# Shaping a minibinder for a DUF4440 protein

The site on this target, a DUF4440 domain-containing protein from Bacilli, poses a mixed chemical problem. Acidic and basic side chains lie among prolines, methionines and aromatic rings, so a binder must cover greasy surface while finding partners for the charges it approaches.

The target sequence: MIDYEILHLKNEYRVNGDYIKVLHPDFREIGASGRMTTMSDYHGLKLPPSDLEVLDYKVTELSEGCRLSTYTLVDKMDGRKTNRSSIWVTYDNDWKMIFHQGTVVN

The starting binder, a helical protein of 78 residues with a C-terminal loop: SFEEELARLTNKELIRVYVEAMPEYLELRREIRELEAAGEEASPELKAEVERLRRKLRPITRAKHDNGIDDFGDAVNQ

Predicted structure:
């Protein structure tokens, strides 16, 4: 699962917009700001580059074709941490992220 | 001040400033990651230069976080 998670965290995928390819059509997110977004918010959107590290990556199989991942994401620029969760589902013979949530760690 | 000027920027403007400032930092971080993957340790000089750049870029990094530009959805709302 981590190989799929890393794709949306890689700068080349973020800055060229390819991160959208790991997203399920019904994708939605509750961002670290508390804002909720859906798939329509991301069309044509390119994300800024970053210097990120994934810690404590864990996956739980919730059911066949449905997995929950949790991890801590560290911004190496300043040490800022968020806790993240993703729900991955099988879709079109691949794994797609259908849900993502970030929460700031104080 | 520089920090006050950054605080007045839209997220779109702040992203541009951030993208323009990041290349030098990211290149040195790539070098450190490659050394570590090879089982080597970056020199004290390389580590110190990375820390200098972190300090230089900290006002921009702080402004980015204060504007919520840390995940998928936060960038779309500026």

All structures and binding effects here come from computer prediction, not laboratory measurement. Each variant is made from, and compared with, the best design so far, called the incumbent.

## Y25D and V76F

Binder Tyr25, in helix 2, hydrogen-bonds to target Asp51 and the Lys76 backbone and rests against Met77. Binder Val76, in the loop, touches target Asp41 and Leu45. Could these changes weaken the interaction?

Yes, the predicted weakening is large, and no reliable pose emerges. An aspartate might repel target Asp51, but either change could be responsible.

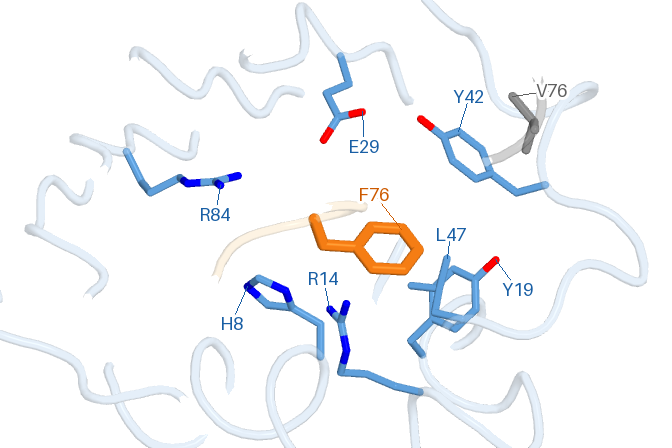
V76F overlaid on the incumbent's pose near target Tyr19, Tyr42 and Leu47, with the old side chain gray, the new one orange and target residues blue. Only one of the repeated predictions is pictured each time, with dashes for its possible hydrogen bonds; the text goes by what most predictions agree on, which may be fewer bonds.

## Y25V

Here valine alone replaces the binder tyrosine that reaches target Asp51, Lys76 and Met77. How does binding shift, if at all?

It is predicted to shift far downward, with no dependable placement on the target. A change at this position is thus enough to unsettle the design, perhaps because short, branched valine fits the space poorly.

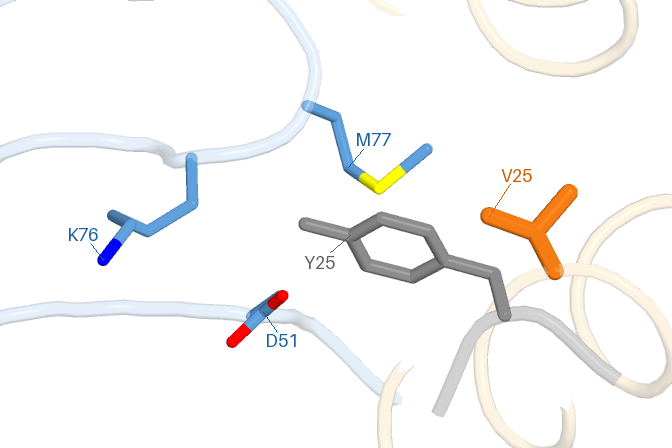
Y25V with target Asp51, Lys76 and Met77.

## Y25P and R54Q

Binder Tyr25 and Arg54, the latter in helix 3, both touch target Met77 and hydrogen-bond to the Lys76 backbone. Does binding get worse or better with both replaced?

Most likely neither: the prediction is about level, and the incumbent stays. Binder Pro25 and Gln54 both contact target Met77, Gln54 bonds to its backbone, and binder Leu26 and Arg29 also close in on it. This repacking may compensate, so the tyrosine's hydrogen bonds are not indispensable in every setting.

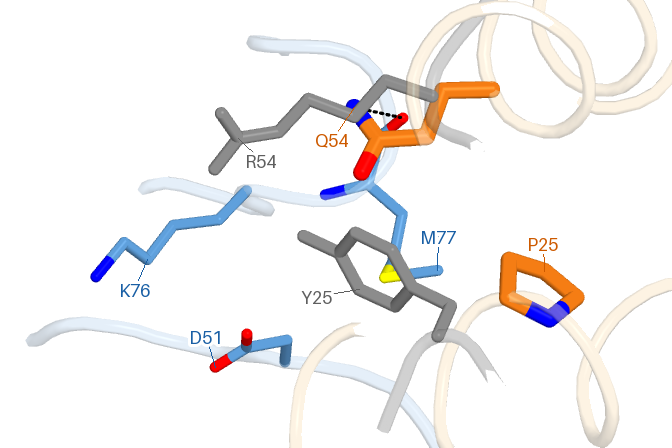
Y25P and R54Q with target Asp51, Lys76 and Met77.

## R54M and H65Q

Binder Arg54 bonds to the target's Lys76 backbone. Binder His65, also in helix 3, hydrogen-bonds to target Asp75 and Asp78 and leans on Arg80. Might this pair loosen the complex?

Yes, it likely does. Binder Met54 touches target Met77 but has no side-chain donor for the backbone, while binder Gln65 keeps target Asp78 and Arg80 but loses Asp75. Either missing bond could contribute.

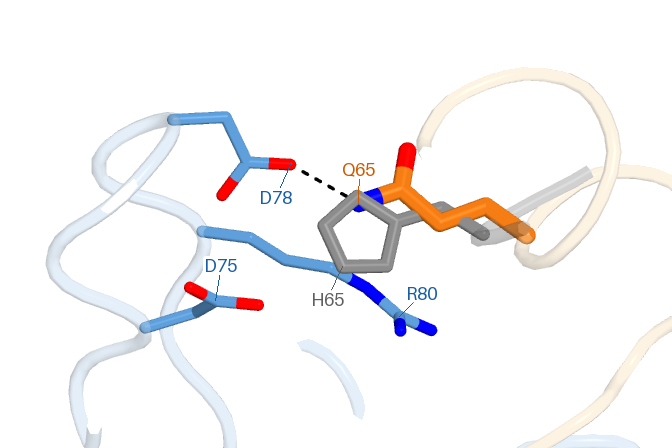
H65Q with target Asp75, Asp78 and Arg80.

## Y25K

Lysine puts a positive charge where binder Tyr25 meets target Asp51 and Met77. Which way, if any, does binding move?

Sharply downward in the prediction, which finds no trustworthy pose. Lysine could in principle pair with the aspartate, but an opposite charge nearby seems a poor substitute for shape.

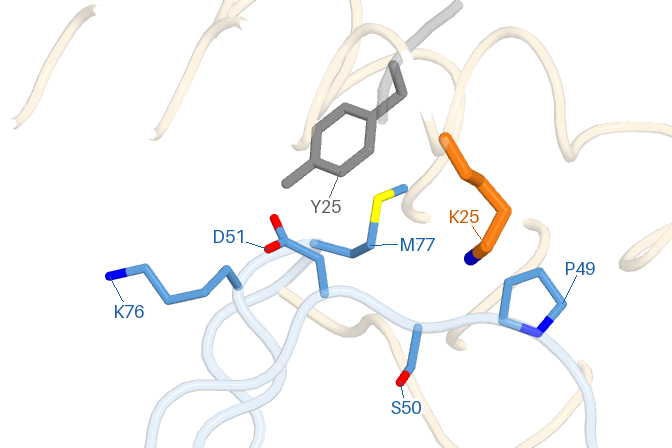
Y25K overlaid on the incumbent's pose near target Asp51, Lys76 and Met77.

## Y25Q

Glutamine offers a neutral amide in place of the binder tyrosine that bonds to target Asp51 and Lys76. Is binding worse or better?

Much worse, most likely, and the binder's position becomes uncertain. The ability to hydrogen-bond apparently does not suffice here.

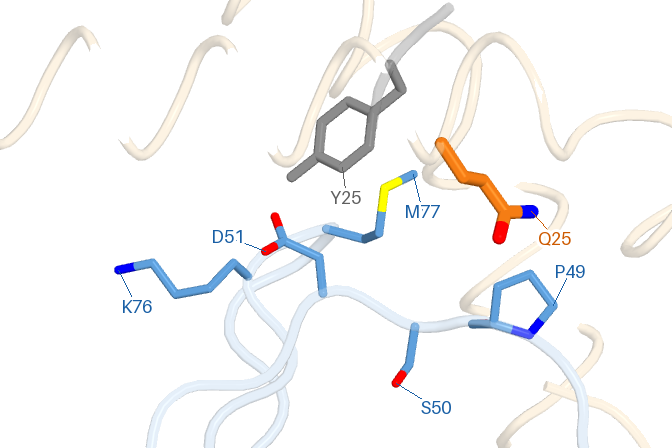
Y25Q overlaid on the incumbent's pose near target Asp51, Lys76 and Met77.

## Y25Q and H65E

The same glutamine now accompanies a change at binder His65, the partner of target Asp75 and Asp78. Could the combination weaken binding?

Yes, greatly, according to the prediction, and again no pose is credible. Glutamate might be repelled by those aspartates, but Y25Q does comparable damage alone, so the effect of H65E is unknown.

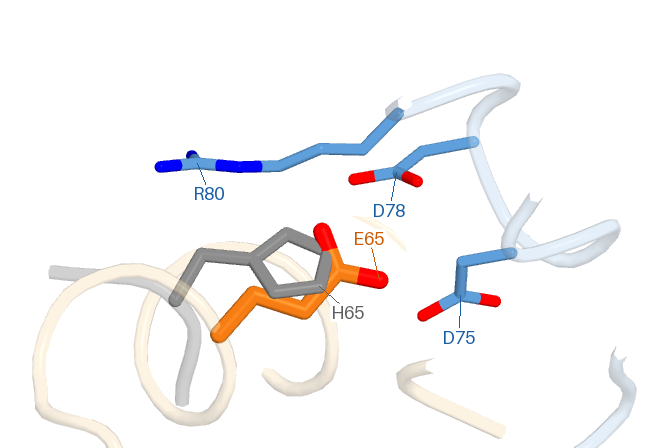
H65E overlaid on the incumbent's pose near target Asp75, Asp78 and Arg80.

## Y25S and L26F

This variant shrinks binder Tyr25, beside target Asp51 and Met77, and enlarges binder Leu26, which touches target Pro49. Does binding shift?

It is expected to drop steeply, with no well-defined complex. A neighboring ring evidently does not make up for the tyrosine, though the phenylalanine could also bring trouble of its own.

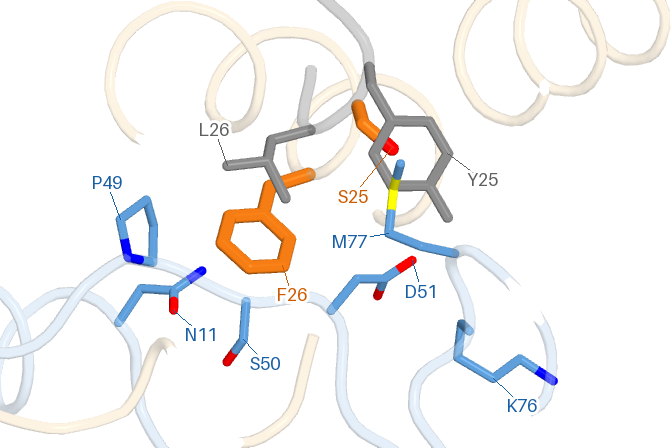
L26F and Y25S overlaid on the incumbent's pose near target Pro49, Asp51 and Met77.

## I15R and K64H

Binder Ile15, in helix 2, only grazes target Pro48, and binder Lys64, in helix 3, only grazes target Asp75. Do these changes make binding worse or better?

Most likely neither, so the incumbent remains. The new side chains make no lasting target contact, suggesting that these edge positions contribute little.

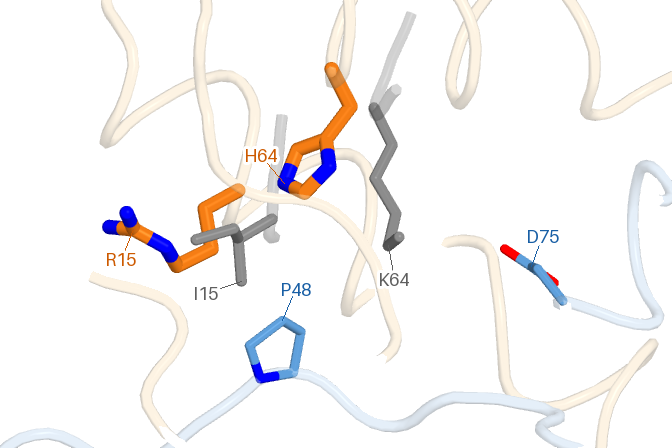
K64H and I15R with target Pro48 and Asp75.

## D70G and D71N

In the binder's loop, the Asp70 backbone bonds to target Arg84. Binder Asp71 forms a salt bridge with that arginine but sits near the like charge of target Glu29. Could removing both acids weaken binding?

Unlikely; predicted binding stays similar, and the changes are not kept. The binder's Gly70 backbone bonds to target Arg14, while binder Asn71 makes only glancing contacts. Lost attraction and relieved repulsion may roughly cancel.

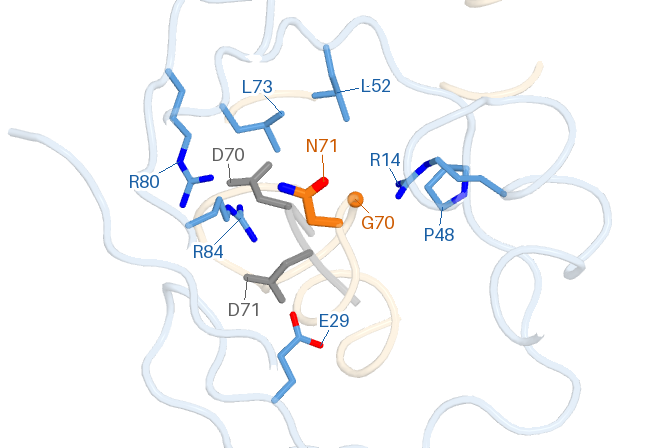
D71N and D70G with target Arg14, Glu29, Arg80 and Arg84.

## E13Q and V19T

Both positions lie in the binder's helix 2, where Glu13 has no persistent target contact and Val19 just brushes target Pro49. How does binding shift, if at all?

It shifts upward in the prediction, and this variant becomes the incumbent. Binder Thr19 settles against target Pro49, while binder Gln13 makes no stable contact. Closer packing is a plausible reason, but removing the charge could also matter.

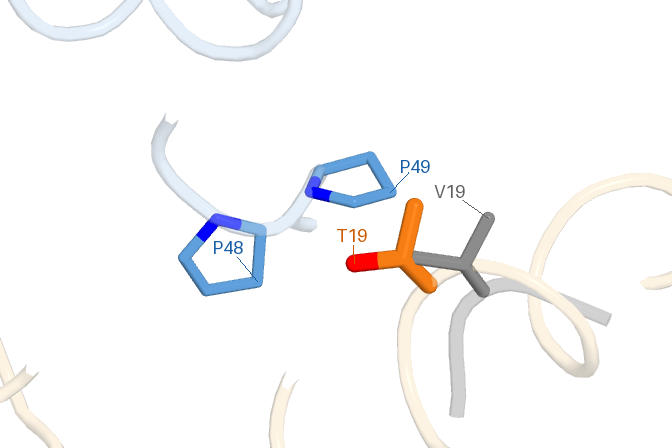
V19T with target Pro48 and Pro49.

## L26Y and G68D

Binder Leu26 now touches target Pro49 and Asp51, and binder Gly68, in the loop, skims target Ser33. Does binding get worse or better with larger side chains?

Worse, most likely. Yet binder Tyr26 bonds to the target's Pro49 backbone, and binder Asp68 forms a salt bridge with target Arg80. These added contacts do not explain the decline; strain or the cost of burying polar groups might.

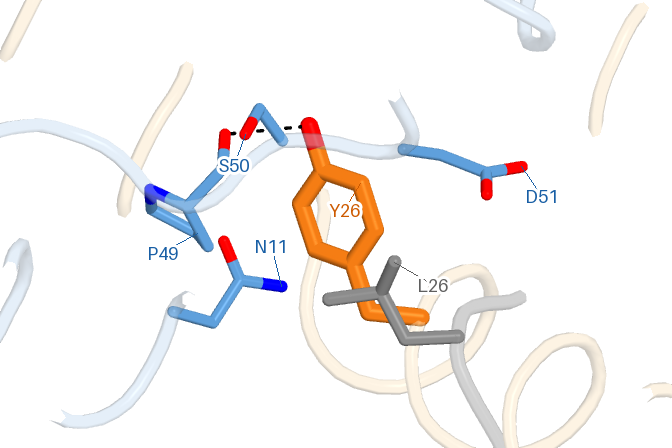
L26Y with target Pro49, Ser50 and Asp51.

## Y25M

Binder Tyr25 currently touches target Asp51 and Met77 and bonds to Asp51 and the backbones of Lys76 and Met77. Could methionine weaken the interaction?

Yes, by a large predicted margin. Binder Met25 still touches target Met77, but the tyrosine's bonds vanish, as does the bond from binder Arg54 to that residue's backbone. Greasy contact alone seems insufficient, and why proline paired with Gln54 is tolerated remains uncertain.

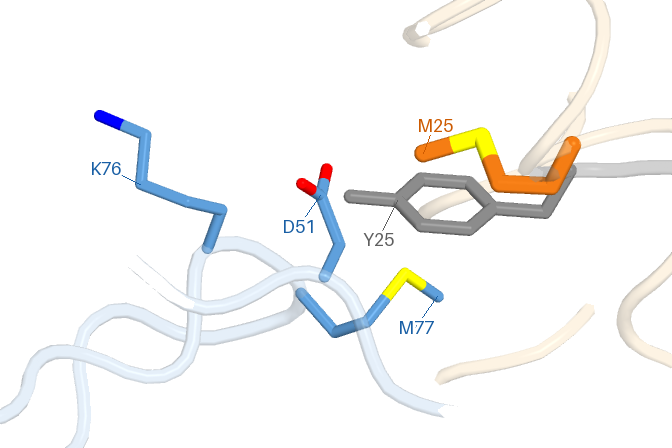
Y25M with target Asp51, Lys76 and Met77.

## L26Y and D71H

Binder Leu26 lies against target Pro49 and Asp51. In this incumbent, binder Asp71 forms salt bridges with target Arg14 and Arg84, close to Glu29. Where does this pair take binding?

Downward, by prediction. Binder His71 bonds to target His8 and touches Leu9, but binder Tyr26 makes only faint contact and binder Thr19 leaves target Pro49. Both variants carrying L26Y decline, which casts suspicion on it without isolating it.

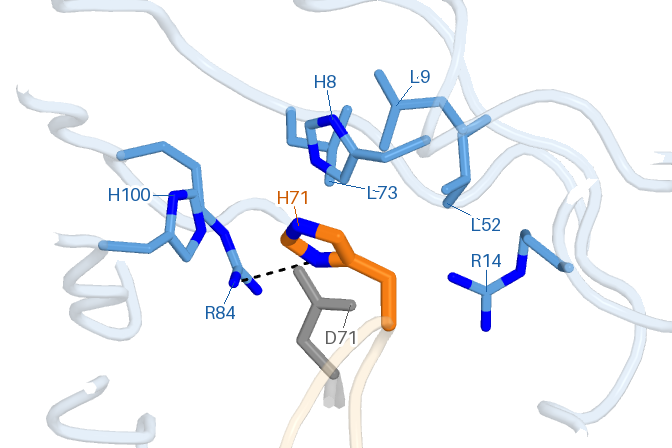
D71H with target His8, Leu9, Arg14 and Arg84.

## N11R and Y18L

In helix 2, binder Asn11 lightly touches target Arg35, and binder Tyr18 rests on target Pro48. Is this variant worse or better at binding?

Most likely neither, and the incumbent stands. Binder Leu18 preserves the proline contact, so an aliphatic side chain may serve there. Binder Arg11 meets target Arg35, where repulsion may offset the extra contact.

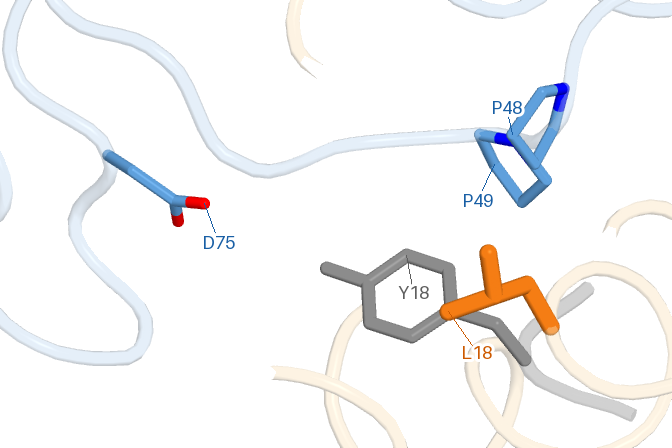
Y18L with target Pro48, Pro49 and Asp75.

## A75G

Binder Ala75, in the loop, has marginal contact with target Leu45 and Leu47. Could removing its methyl group weaken binding?

Unlikely; binding is predicted to strengthen, and the change joins the incumbent. Binder Gly75 merely brushes target Arg35, but elsewhere binder Tyr18 gains a bond to the target's Pro49 backbone, and binder Asp70 to the Ala32 backbone. Glycine's conformational freedom may let the loop sit more comfortably.

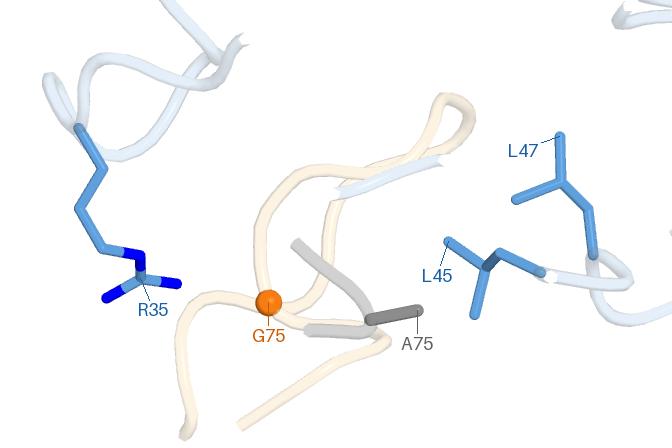
A75G with target Arg35, Leu45 and Leu47.

## P23T and D71H

Binder Pro23, in helix 2, has no regular target contact. Binder Asp71 now pairs with target Arg80 and Arg84, touches Leu52 and Leu73, and lies near the like-charged Asp75. How does binding shift, if at all?

It shifts upward in the prediction, and both changes are carried forward. Binder His71 hydrogen-bonds to target His8 and Arg14 and nestles against Leu9 and Leu73. Binder Thr23 only grazes target Pro49, while binder Tyr25 gives up target Asp51 and Lys76.

Histidine may suit this partly greasy patch, and removing proline may relax the helix. Neither gets sole credit, especially since D71H also appears in an earlier variant predicted to bind worse.

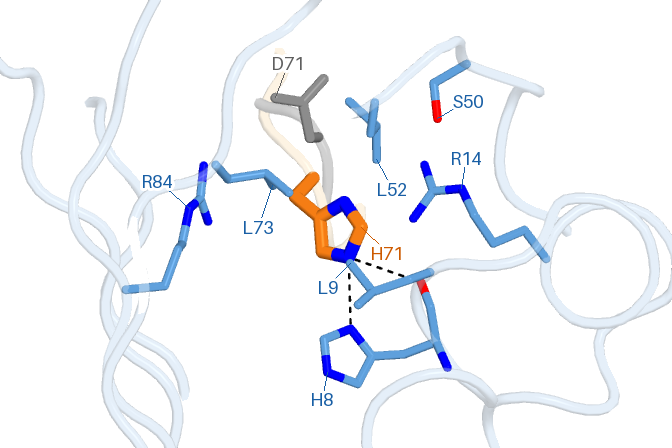
D71H with target His8, Leu9, Arg14 and Leu73.

## D70P

Binder Asp70 now forms salt bridges with target Arg80 and Arg84 and bonds to the Ala32 backbone, despite nearby Glu29. Does proline make binding worse or better?

Far worse, most likely. Binder Pro70 loses those interactions, only skims target Arg35, and restricts the backbone. Glycine is tolerated in the earlier setting, where Asp70 has no salt bridges, so the cost may reflect the acid's new role, proline's rigidity, or both.

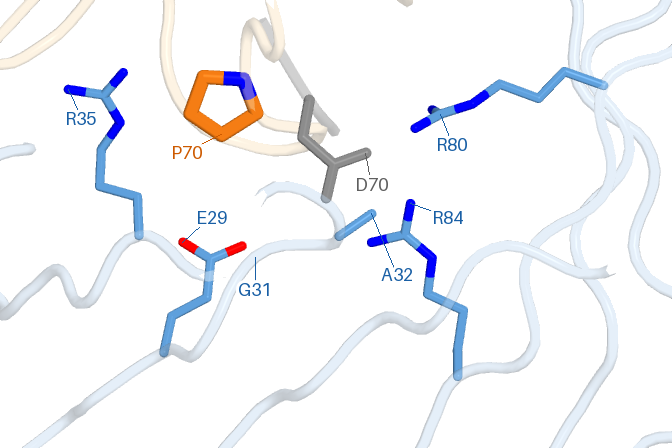
D70P with target Glu29, Ala32, Arg80 and Arg84.

## H65I and D70W

Binder His65 bonds to target Asp75 and Asp78, and binder Asp70 pairs with target Arg80 and Arg84. Could hydrophobic replacements weaken the interaction?

Yes, the predicted loss is large. Binder Ile65 retains only contact with target Arg80, and binder Trp70 lies against target Ala32, Thr82 and Val104. The added nonpolar contact probably cannot repay the lost polar bonds, though the two changes cannot be separated.

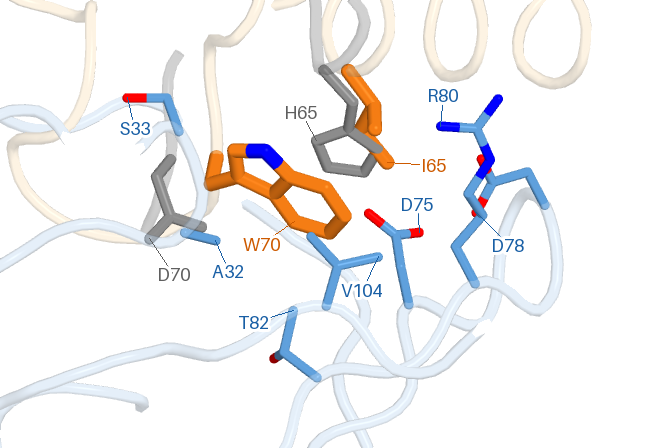
D70W and H65I with target Ala32, Asp75, Asp78, Arg80 and Val104.

## What the predictions favor

The best design carries E13Q, V19T, P23T, D71H and A75G. It is predicted to bind far better than the start, with a confidently modelled interface.

Its sequence: SFEEELARLTNKQLIRVYTEAMTEYLELRREIRELEAAGEEASPELKAEVERLRRKLRPITRAKHDNGIDHFGDGVNQ

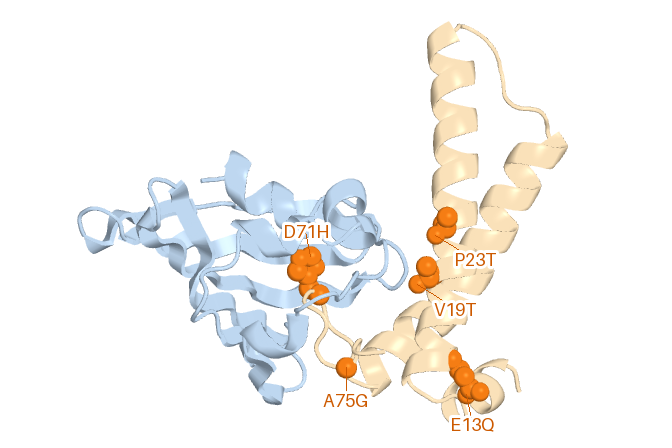
The whole final complex, with the target pale blue, the binder pale orange and side chains that differ from the start as orange spheres.

Along helix 2, the predictions favor close packing against target Pro48, Pro49 and Met77, supplied by binder Tyr18, Thr19, Met22 and Tyr25, with binder Arg29 pairing with target Asp51. Tyrosine is the safest choice at binder position 25, where every single replacement tried fares far worse.

In helix 3, they favor hydrogen-bond donors facing the target's Asp75 to Asp78 stretch, as binder Arg54, Arg62 and His65 provide. Binder Leu57 and Thr61 help cover target Met77.

In the binder's loop, they favor an acid at 70 for target Arg80 and Arg84, histidine at 71 (alongside Thr23) for target His8 and Arg14, and glycine at 75. Binder Phe72 sits among target His8, Tyr19, Tyr42, Met97 and His100, and binder Asp74 pairs with target Arg35, though neither position is varied here.

The predictions discourage proline at binder position 70 and, less certainly because the changes come in pairs, aromatic bulk at 26 and hydrophobic replacements at 54, 65 or 70. Additional contacts alone do not guarantee stronger predicted binding.